Designing a minibinder against FecC from Methanothrix

The target is the iron(III) dicitrate transport system permease protein FecC from Methanothrix, or possibly one domain of it. Its site combines an exposed strand edge with a neighboring helical surface.

Target sequence: MVQIDPDVILQSEPSTKNYTEDELAQLRDEIMSRPELQSAKAVEDGRVFVMSGKITSGIRAIVGELYLAKWLHPQRFEDVDPDVVHRELIDKFYGLELEGAYAFPSSSFLDMEIE

Starting binder, 63 residues: MSEFEKSLEDFFKSEGLEDKGLKIIKTPNGEIIFEFPLEKLLKFLDKVYERYKKEFLGEEVNQ

Co-folded model of the target and the binder:
């Protein structure tokens, strides 16, 4: 048997658009309901994640990595908050406050099914 | 193009894991879909933790 069934699916959205948490949630729900994915292990186990392209490029790429880490390694990364890291980077390098949503599920508190 | 995509590809290549279940799909709408084997992704994330500790927290990983 060839192992081609993904354990994790991550979709990164184009970096040119801002998203709300509800919009990211709807994008994840759409992936979770695709007929061709219903037998995929990622869908069966709920390891489907959505992320803004704004945190997968440039100096913010570490933020995207930390969201993945928090989702899949919550105990090892229990002292890490990707949202805080993101806000600190945006403040430090651009002097801005962070607006909108960048990942769904939100970090840590809704990932009980990962265990 | 994407640093995240490049970081993942470089890691999988350096570990000899090319074509071992990592799949990256780019859509015409500019979406990028990553499909991962969990166990190998967890190895990548262990290295992320070490980099984060060094760069964000200012810690040396070993004494």
């Amino acid at each position: 048997m060839v192992q081609i069934d993904p354990d994790v699916i991550l979709q990164s959205e184009p970096s040119t658009k801002n998203y709300t948490e509800d919009e990211l949630a709807q994008l994840r729900d759409e992936i979770m309901s695709r007929p061709e994915l219903q037998s995929a292990k990622a869908v069966e186990d709920g390891r489907v994640f959505v992320m803004s392209g704004k945190i997968t490029s440039g100096i913010r790429a570490i933020v995207g990595e930390l969201y993945l880490a928090k989702w899949l390694h919550p105990q090892r990364f229990e002292d890490v908050d990707p949202d805080v890291v993101h806000r600190e980077l945006i403040d430090k390098f651009y002097g801005l406050e962070l607006e909108g949503a960048y990942a769904f599920p939100s970090s840590s508190f809704l990932d009980m099914e990962i265990e | 193009m994407s640093e995240f995509e490049k970081s993942l590809e470089d890691f999988f290549k350096s570990e000899g894991l090319e074509d071992k279940g990592l799949k990256i799909i780019k859509t015409p709408n500019g979406e990028i879909i990553f499909e991962f084997p969990l166990e190998k992704l967890l190895k990548f994330l262990d290295k992320v933790y070490e980099r984060y500790k060094k760069e964000f927290l200012g810690e040396e990983v070993n004494q």

Residues below belong to the binder unless marked as the target's. Initially, helix 1 lies against target T56 and E65, strand 2 pairs with the target strand from D7 to S12, and helix 2 runs across target E65 to V85. Structures and outcomes alike are computed, not measured: every effect on binding is a judgment drawn from a predicted interface. Each trial mutates the best design so far, called the reference, and is compared with it.

Trial 1. L41Y and F56R alter helix 2, where L41 packs against target V8 and L72, and F56 against target V85. The modelled interaction gets much weaker. No reliable pose emerges, so the cause is uncertain, though added bulk or charge may disturb these hydrophobic contacts.

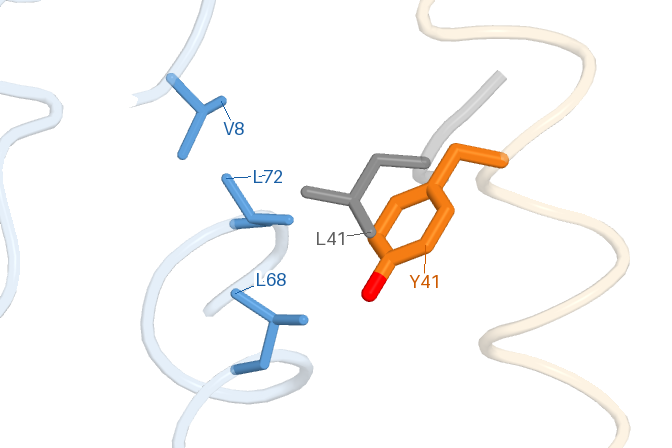
L41Y beside target V8, L68 and L72, with the old side chain gray, the new one orange and target residues blue. Only one of the repeated predictions is pictured each time, with dashes for its possible hydrogen bonds; the discussion ignores those that don't recur across predictions.

Trial 2. N29Y changes a loop residue that grazes target P14, and F36L one whose backbone pairs with target D7 and V8. The pair is computed to be unfavorable. Y29 finds no stable partner. L36 still touches target V8 but loses its backbone bonds, as does I32 with target S12, suggesting poorer strand pairing.

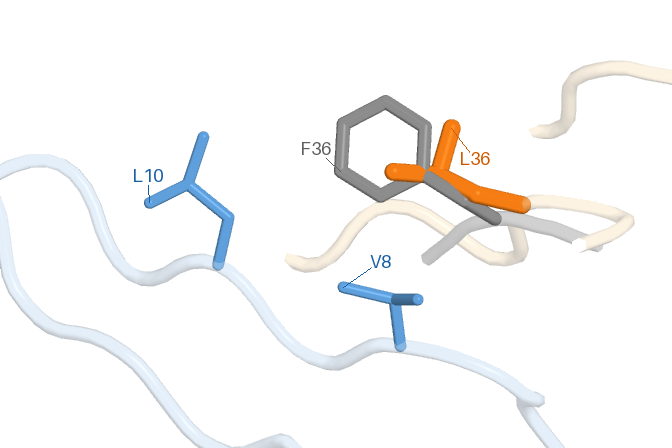
F36L with target V8 and L10.

Trial 3. I32M, L42M and F56Y replace residues that meet target S12, target L72 and H73, and target V85, respectively. The modelled interaction weakens. M42 keeps its partners, but the strand slides, pairing M32 with target L10. Y56 loses steady contact, perhaps because its hydroxyl suits the hydrophobic patch poorly.

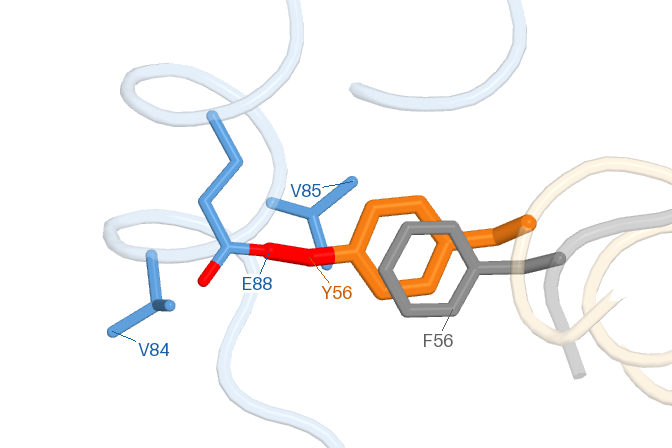
F56Y with target V84, V85 and E88.

Trial 4. E3R falls in helix 1, at a residue bonded to the backbone of target T56 and G58. L38F and L45Q replace helix 2 leucines that both touch target L72. The computed effect is about neutral, and the reference stays. R3 keeps the bond to target T56, F38 reaches target H73, and Q45 hydrogen-bonds to it. Lost packing at L41, Y52 and F56 may offset these gains.

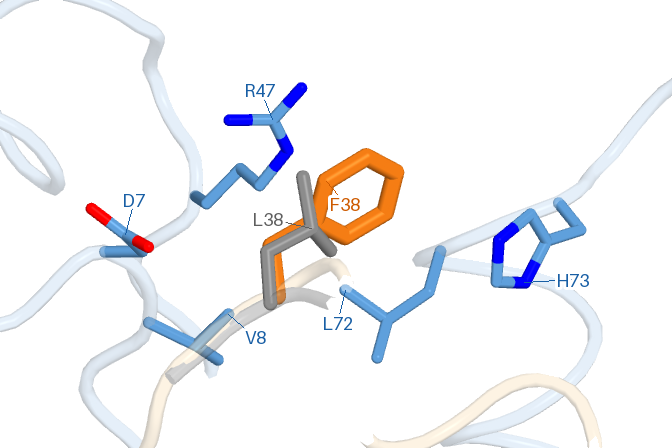
L38F with target D7, V8, R47, L72 and H73.

Trial 5. S2T and E35M change loop residues, one brushing target T56 and the other resting on target P6. The modelled interaction gets stronger, making this the reference. T2 hydrogen-bonds to target T56 and packs against it and target S57, while M35 adds target I9. Either could help: threonine offers a methyl beside its hydroxyl, and methionine suits nonpolar neighbors.

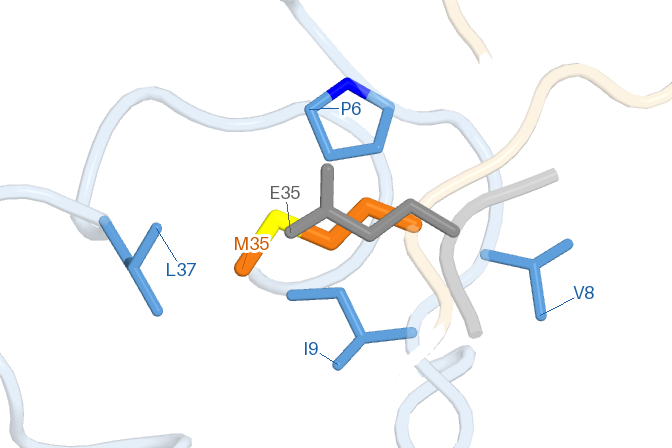
E35M with target P6, V8, I9 and L37.

Trial 6. E5W replaces a helix 1 residue hydrogen-bonded to target S12, and L42Y a leucine lying on target H73. The modelled interaction is essentially unchanged, so neither is kept. W5 spreads over target L10, S12 and T56, and Y42 stays on target H73. The extra packing may only compensate for hydrogen bonds lost at positions 2 and 5.

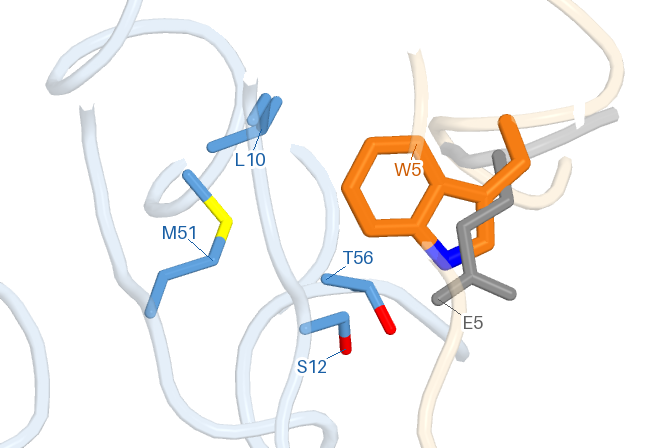
E5W with target L10, S12, M51 and T56.

Trial 7. F4Y, F36Y and L41I come together. F4 nestles among target residues including L10, M51 and L68, F36 pairs with target D7 and V8, and L41 touches target L72. The set is computed to be unfavorable. Y4 retains its contacts and I41 moves to target V8. Y36 loses its backbone bonds and T2 its hydrogen bonds, plausible sources of the decline.

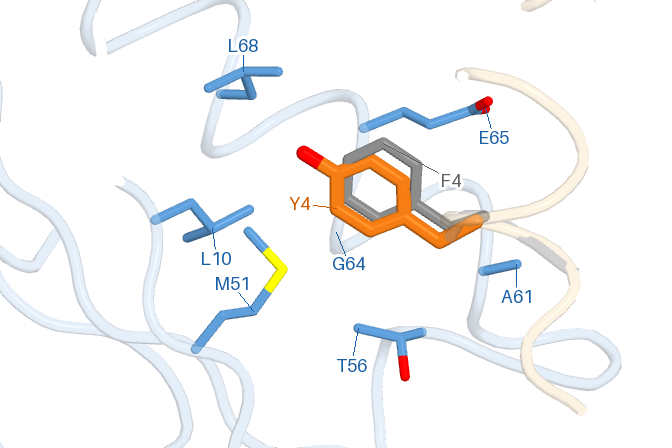
F4Y with target L10, M51, T56, A61, G64, E65 and L68.

Trial 8. In helix 2, V48F replaces a residue against target E65 and L66, and Y52N one against target L66 and V80. The result is a weaker modelled interaction. F48 adds target I62, but N52 makes no lasting contact. Short, polar asparagine probably cannot cover the hydrophobic surface that the ring did.

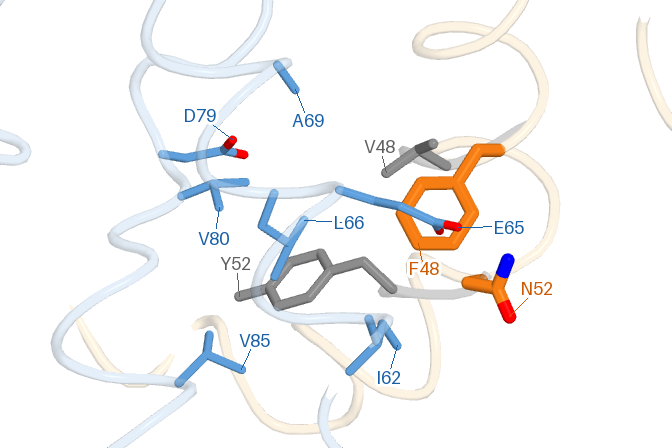
V48F and Y52N near target I62, E65, L66, V80 and V85.

Trial 9. G21I, R51L and F56N affect a loop glycine without steady target contact, an arginine salt-bridged to target E65, and a ring on target V85, E88 and L89. Together they are computed to be unfavorable. None of the new residues engages the target consistently, so the lost salt bridge and ring packing are both likely costs.

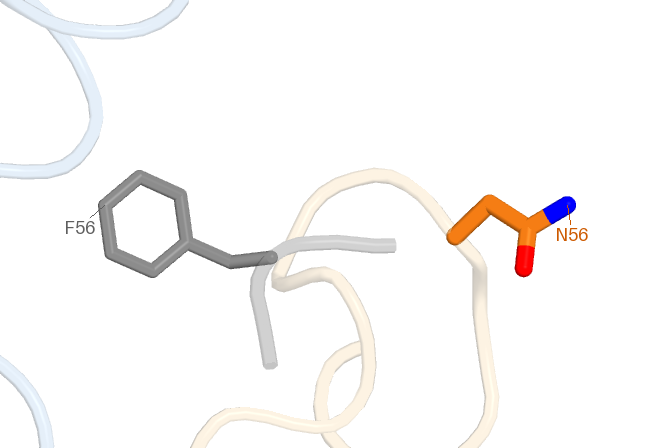
F56N, with the old binder overlaid on the new pose and no target residue near enough to draw.

Trial 10. E31M replaces a strand residue lying near the like charge of target E13. L41R and L42E replace leucines on target L72 and H73, respectively. The combination is computed to be favorable and becomes the reference. M31 packs against target I9 and I31, R41 forms a salt bridge with target D7 despite nearby target R47, and E42 hydrogen-bonds to target R76. The strand shifts by two residues, pairing G30 with target S12 and I32 with target L10. A similar shift accompanied the decline in trial 3, so better matching of charge and hydrophobicity is the likelier explanation.

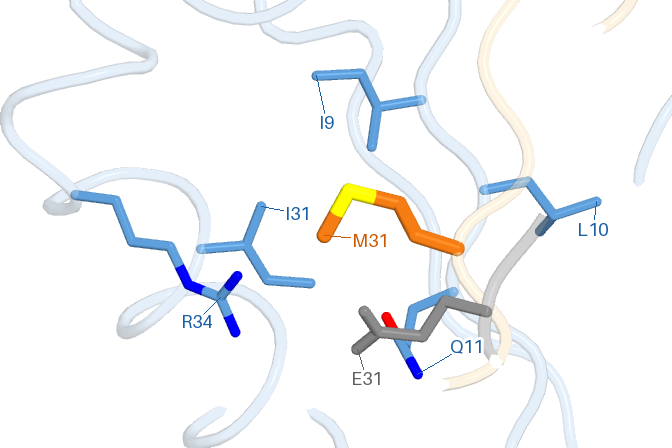
E31M with target I9, L10, Q11, I31 and R34, the old binder overlaid on the new pose.

Trial 11. E3R is combined with I33T and F34L. E3 bonds to target T56 and G58, I33 packs on target P6 and I9, and F34 now pairs with target D7 and V8. The modelled interaction becomes weaker. R3 and L34 preserve their predecessors' bonds, but T33 no longer reaches target I9, hinting that this position needs a larger hydrophobic side chain.

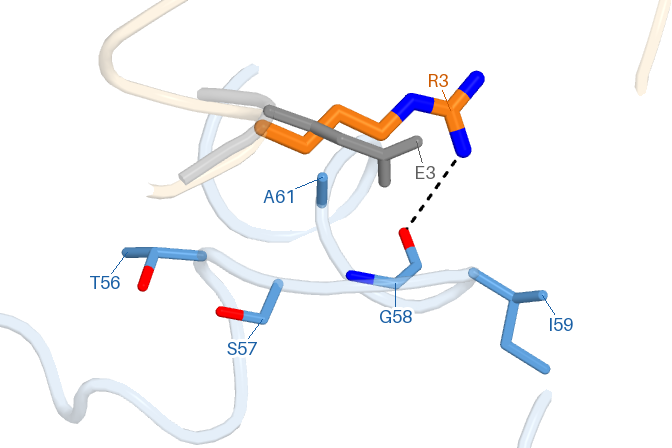
E3R with target T56, S57, G58, I59 and A61.

Trial 12. I33E, R41W and R51Y replace the isoleucine on target P6 and I9 and the arginines paired with target D7 and E65. The set is computed to be highly unfavorable. Without a dependable pose, the reason rests on chemistry alone: both salt bridges become impossible, and a charge replaces hydrophobic packing.

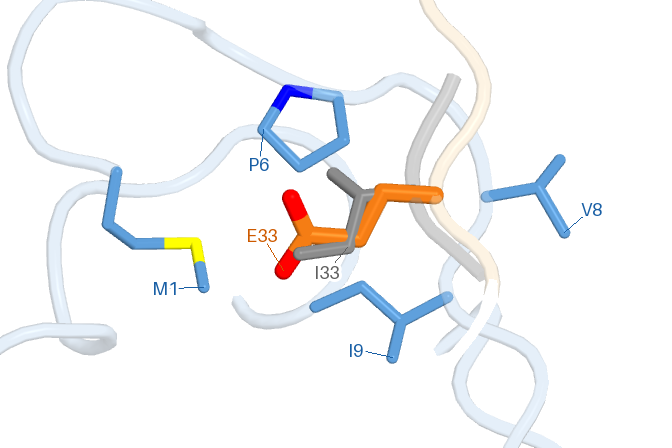
I33E with target M1, P6, V8 and I9.

Trial 13. F36V changes a residue now resting on target L72, and L45R one surrounded by target A69, H73, R76 and F77. These weaken the modelled interaction. V36 falls short of target L72, and R45 keeps only target A69 and F77. E42 and D46 both lose their bonds to target R76, which the new positive charge may repel.

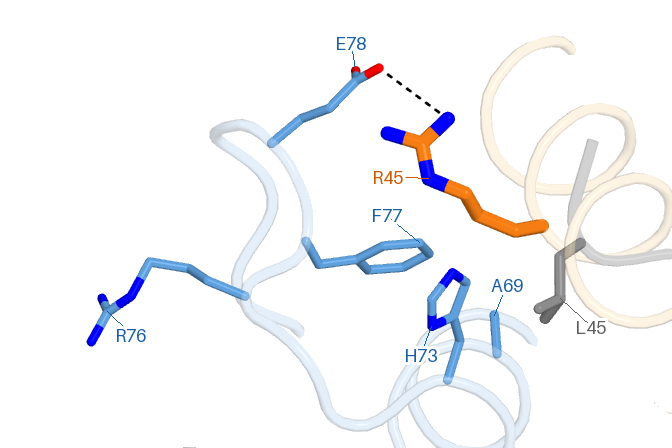
L45R with target A69, H73, R76, F77 and E78.

Trial 14. L45Y revisits that leucine, while D46E lengthens the acid salt-bridged to target R76. The modelled interaction stays about level, and the reference stands. Y45 keeps the leucine's partners and adds target L72, but E46 only skims target R76. A packing gain may balance an electrostatic loss.

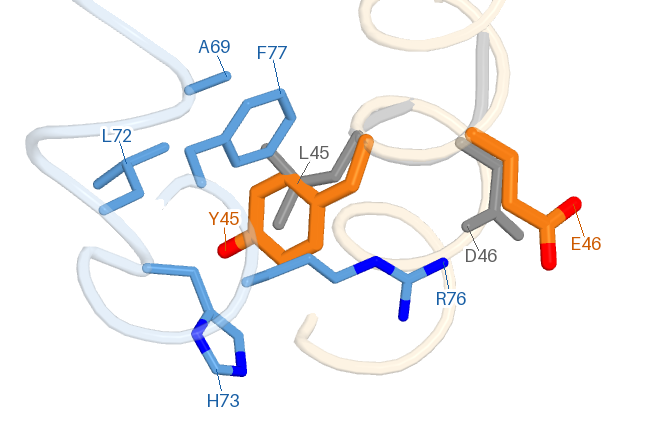
L45Y and D46E with target A69, L72, H73, R76 and F77.

Trial 15. F34Q and L45N put amides in place of the ring on target V8 and the leucine between target A69 and F77. The modelled interaction weakens sharply. N45 hydrogen-bonds to target A69, but Q34 loses its backbone pairing, and G30 and M31 also let go. Since glutamine was tolerated at position 45 in trial 4, the loosened strand is the likelier cause.

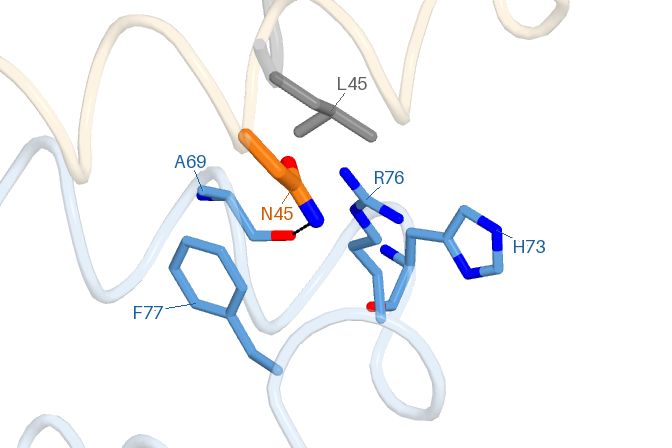
L45N with target A69, H73, R76 and F77.

Trial 16. S7K, R41E and F56L alter a hydrogen bond to target E65, the salt bridge to target D7, and packing on target V85 and E88. The computed effect is strongly unfavorable. K7 gains a salt bridge with target E65, E41 turns to target L72 and H73, and L56 touches only target I62. Reversing the charge beside target D7 and removing the ring may both contribute.

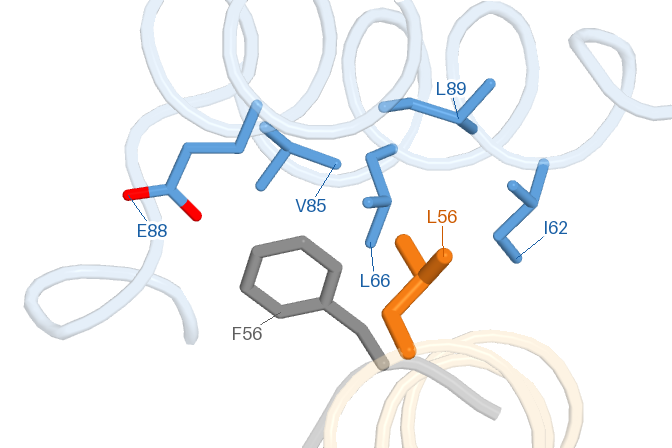
F56L with target I62, L66, V85, E88 and L89.

Trial 17. E3K and E55R reverse two charges, at the residue bonded to target T56 and G58 and at a helix 2 residue just grazing target I62. The modelled interaction gets far weaker. K3 keeps the bond to target T56 but exchanges target G58 for A61, and R55 remains peripheral. These modest contact changes do not explain so large a drop.

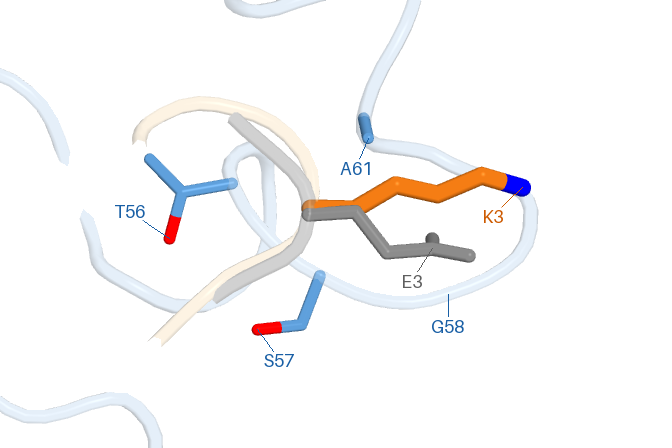
E3K with target T56, S57, G58 and A61.

Trial 18. F36M, L45A and Y49L replace the ring on target L72, the leucine against target A69, H73, R76 and F77, and a tyrosine that covers target F77 and V80 and hydrogen-bonds to target D79. The modelled interaction strengthens, and all three enter the reference. M36 preserves its contacts, A45 loses only target A69, and L49 trades the hydrogen bond for packing on target R76. Smaller side chains may let helix 2 settle better, though no mutation is tested alone.

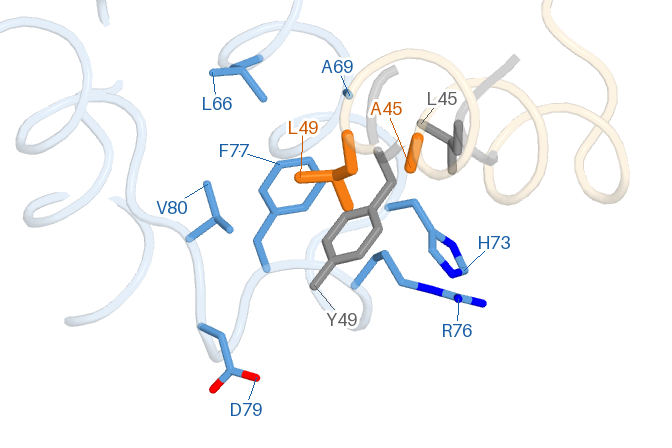
L45A and Y49L near target A69, H73, R76, F77, D79 and V80.

Trial 19. G30L, L49M and R51H change the glycine paired with target S12, the leucine on target R76, F77 and V80, and the arginine bridging to target E65. The trio is computed to be very unfavorable. L30 stays paired, but M49 retains only target F77, and H51 offers target E65 a hydrogen bond instead of a salt bridge. Both losses probably loosen helix 2.

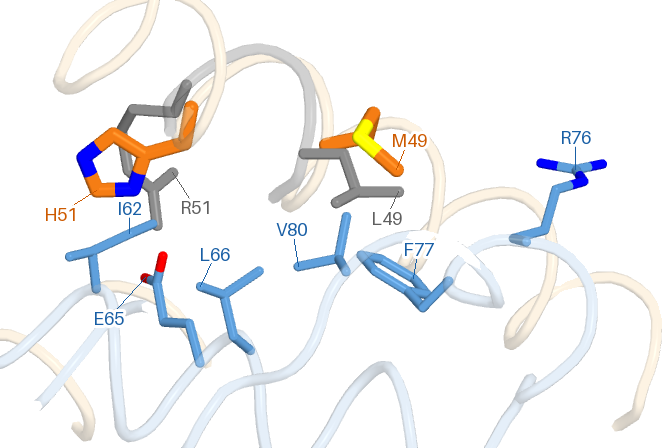
L49M and R51H with target I62, E65, L66, R76, F77 and V80.

The best design is that of trial 18, carrying S2T, E31M, E35M, F36M, L41R, L42E, L45A and Y49L. Its interface is confidently predicted, and its modelled interaction is much stronger than the starting binder's.

Final sequence: MTEFEKSLEDFFKSEGLEDKGLKIIKTPNGMIIFMMPLEKREKFADKVLERYKKEFLGEEVNQ

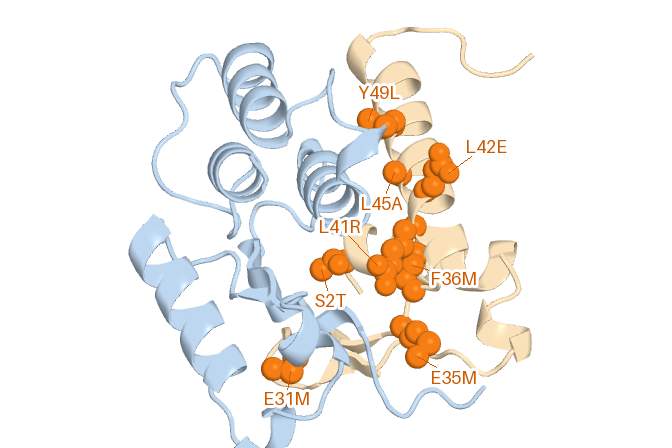
The final complex, with the target pale blue, the binder pale orange and side chains that differ from the start as orange spheres.

Because mutations always came in groups, preferences at single positions are inferences. The predictions favor a strand paired through G30, I32 and F34 with the target's exposed edge, with hydrophobic side chains at 31, 33 and 34 and methionine or phenylalanine at 36 reaching target L72. In helix 1, F4 supplies broad packing, while E3 bonds to the backbone of target T56 and G58.

Along helix 2, the predictions favor complementary charges: R41 for target D7, R51 for target E65, and E42 and D46 for target R76. Position 45 accommodates varied uncharged residues, with alanine beside L49 in the best design, while Y52 and F56 cover the hydrophobic patch around target I62. They argue against polar residues at 33 and 34, positive charge at 45, loss of either arginine's salt bridge, and replacement of Y52 or F56.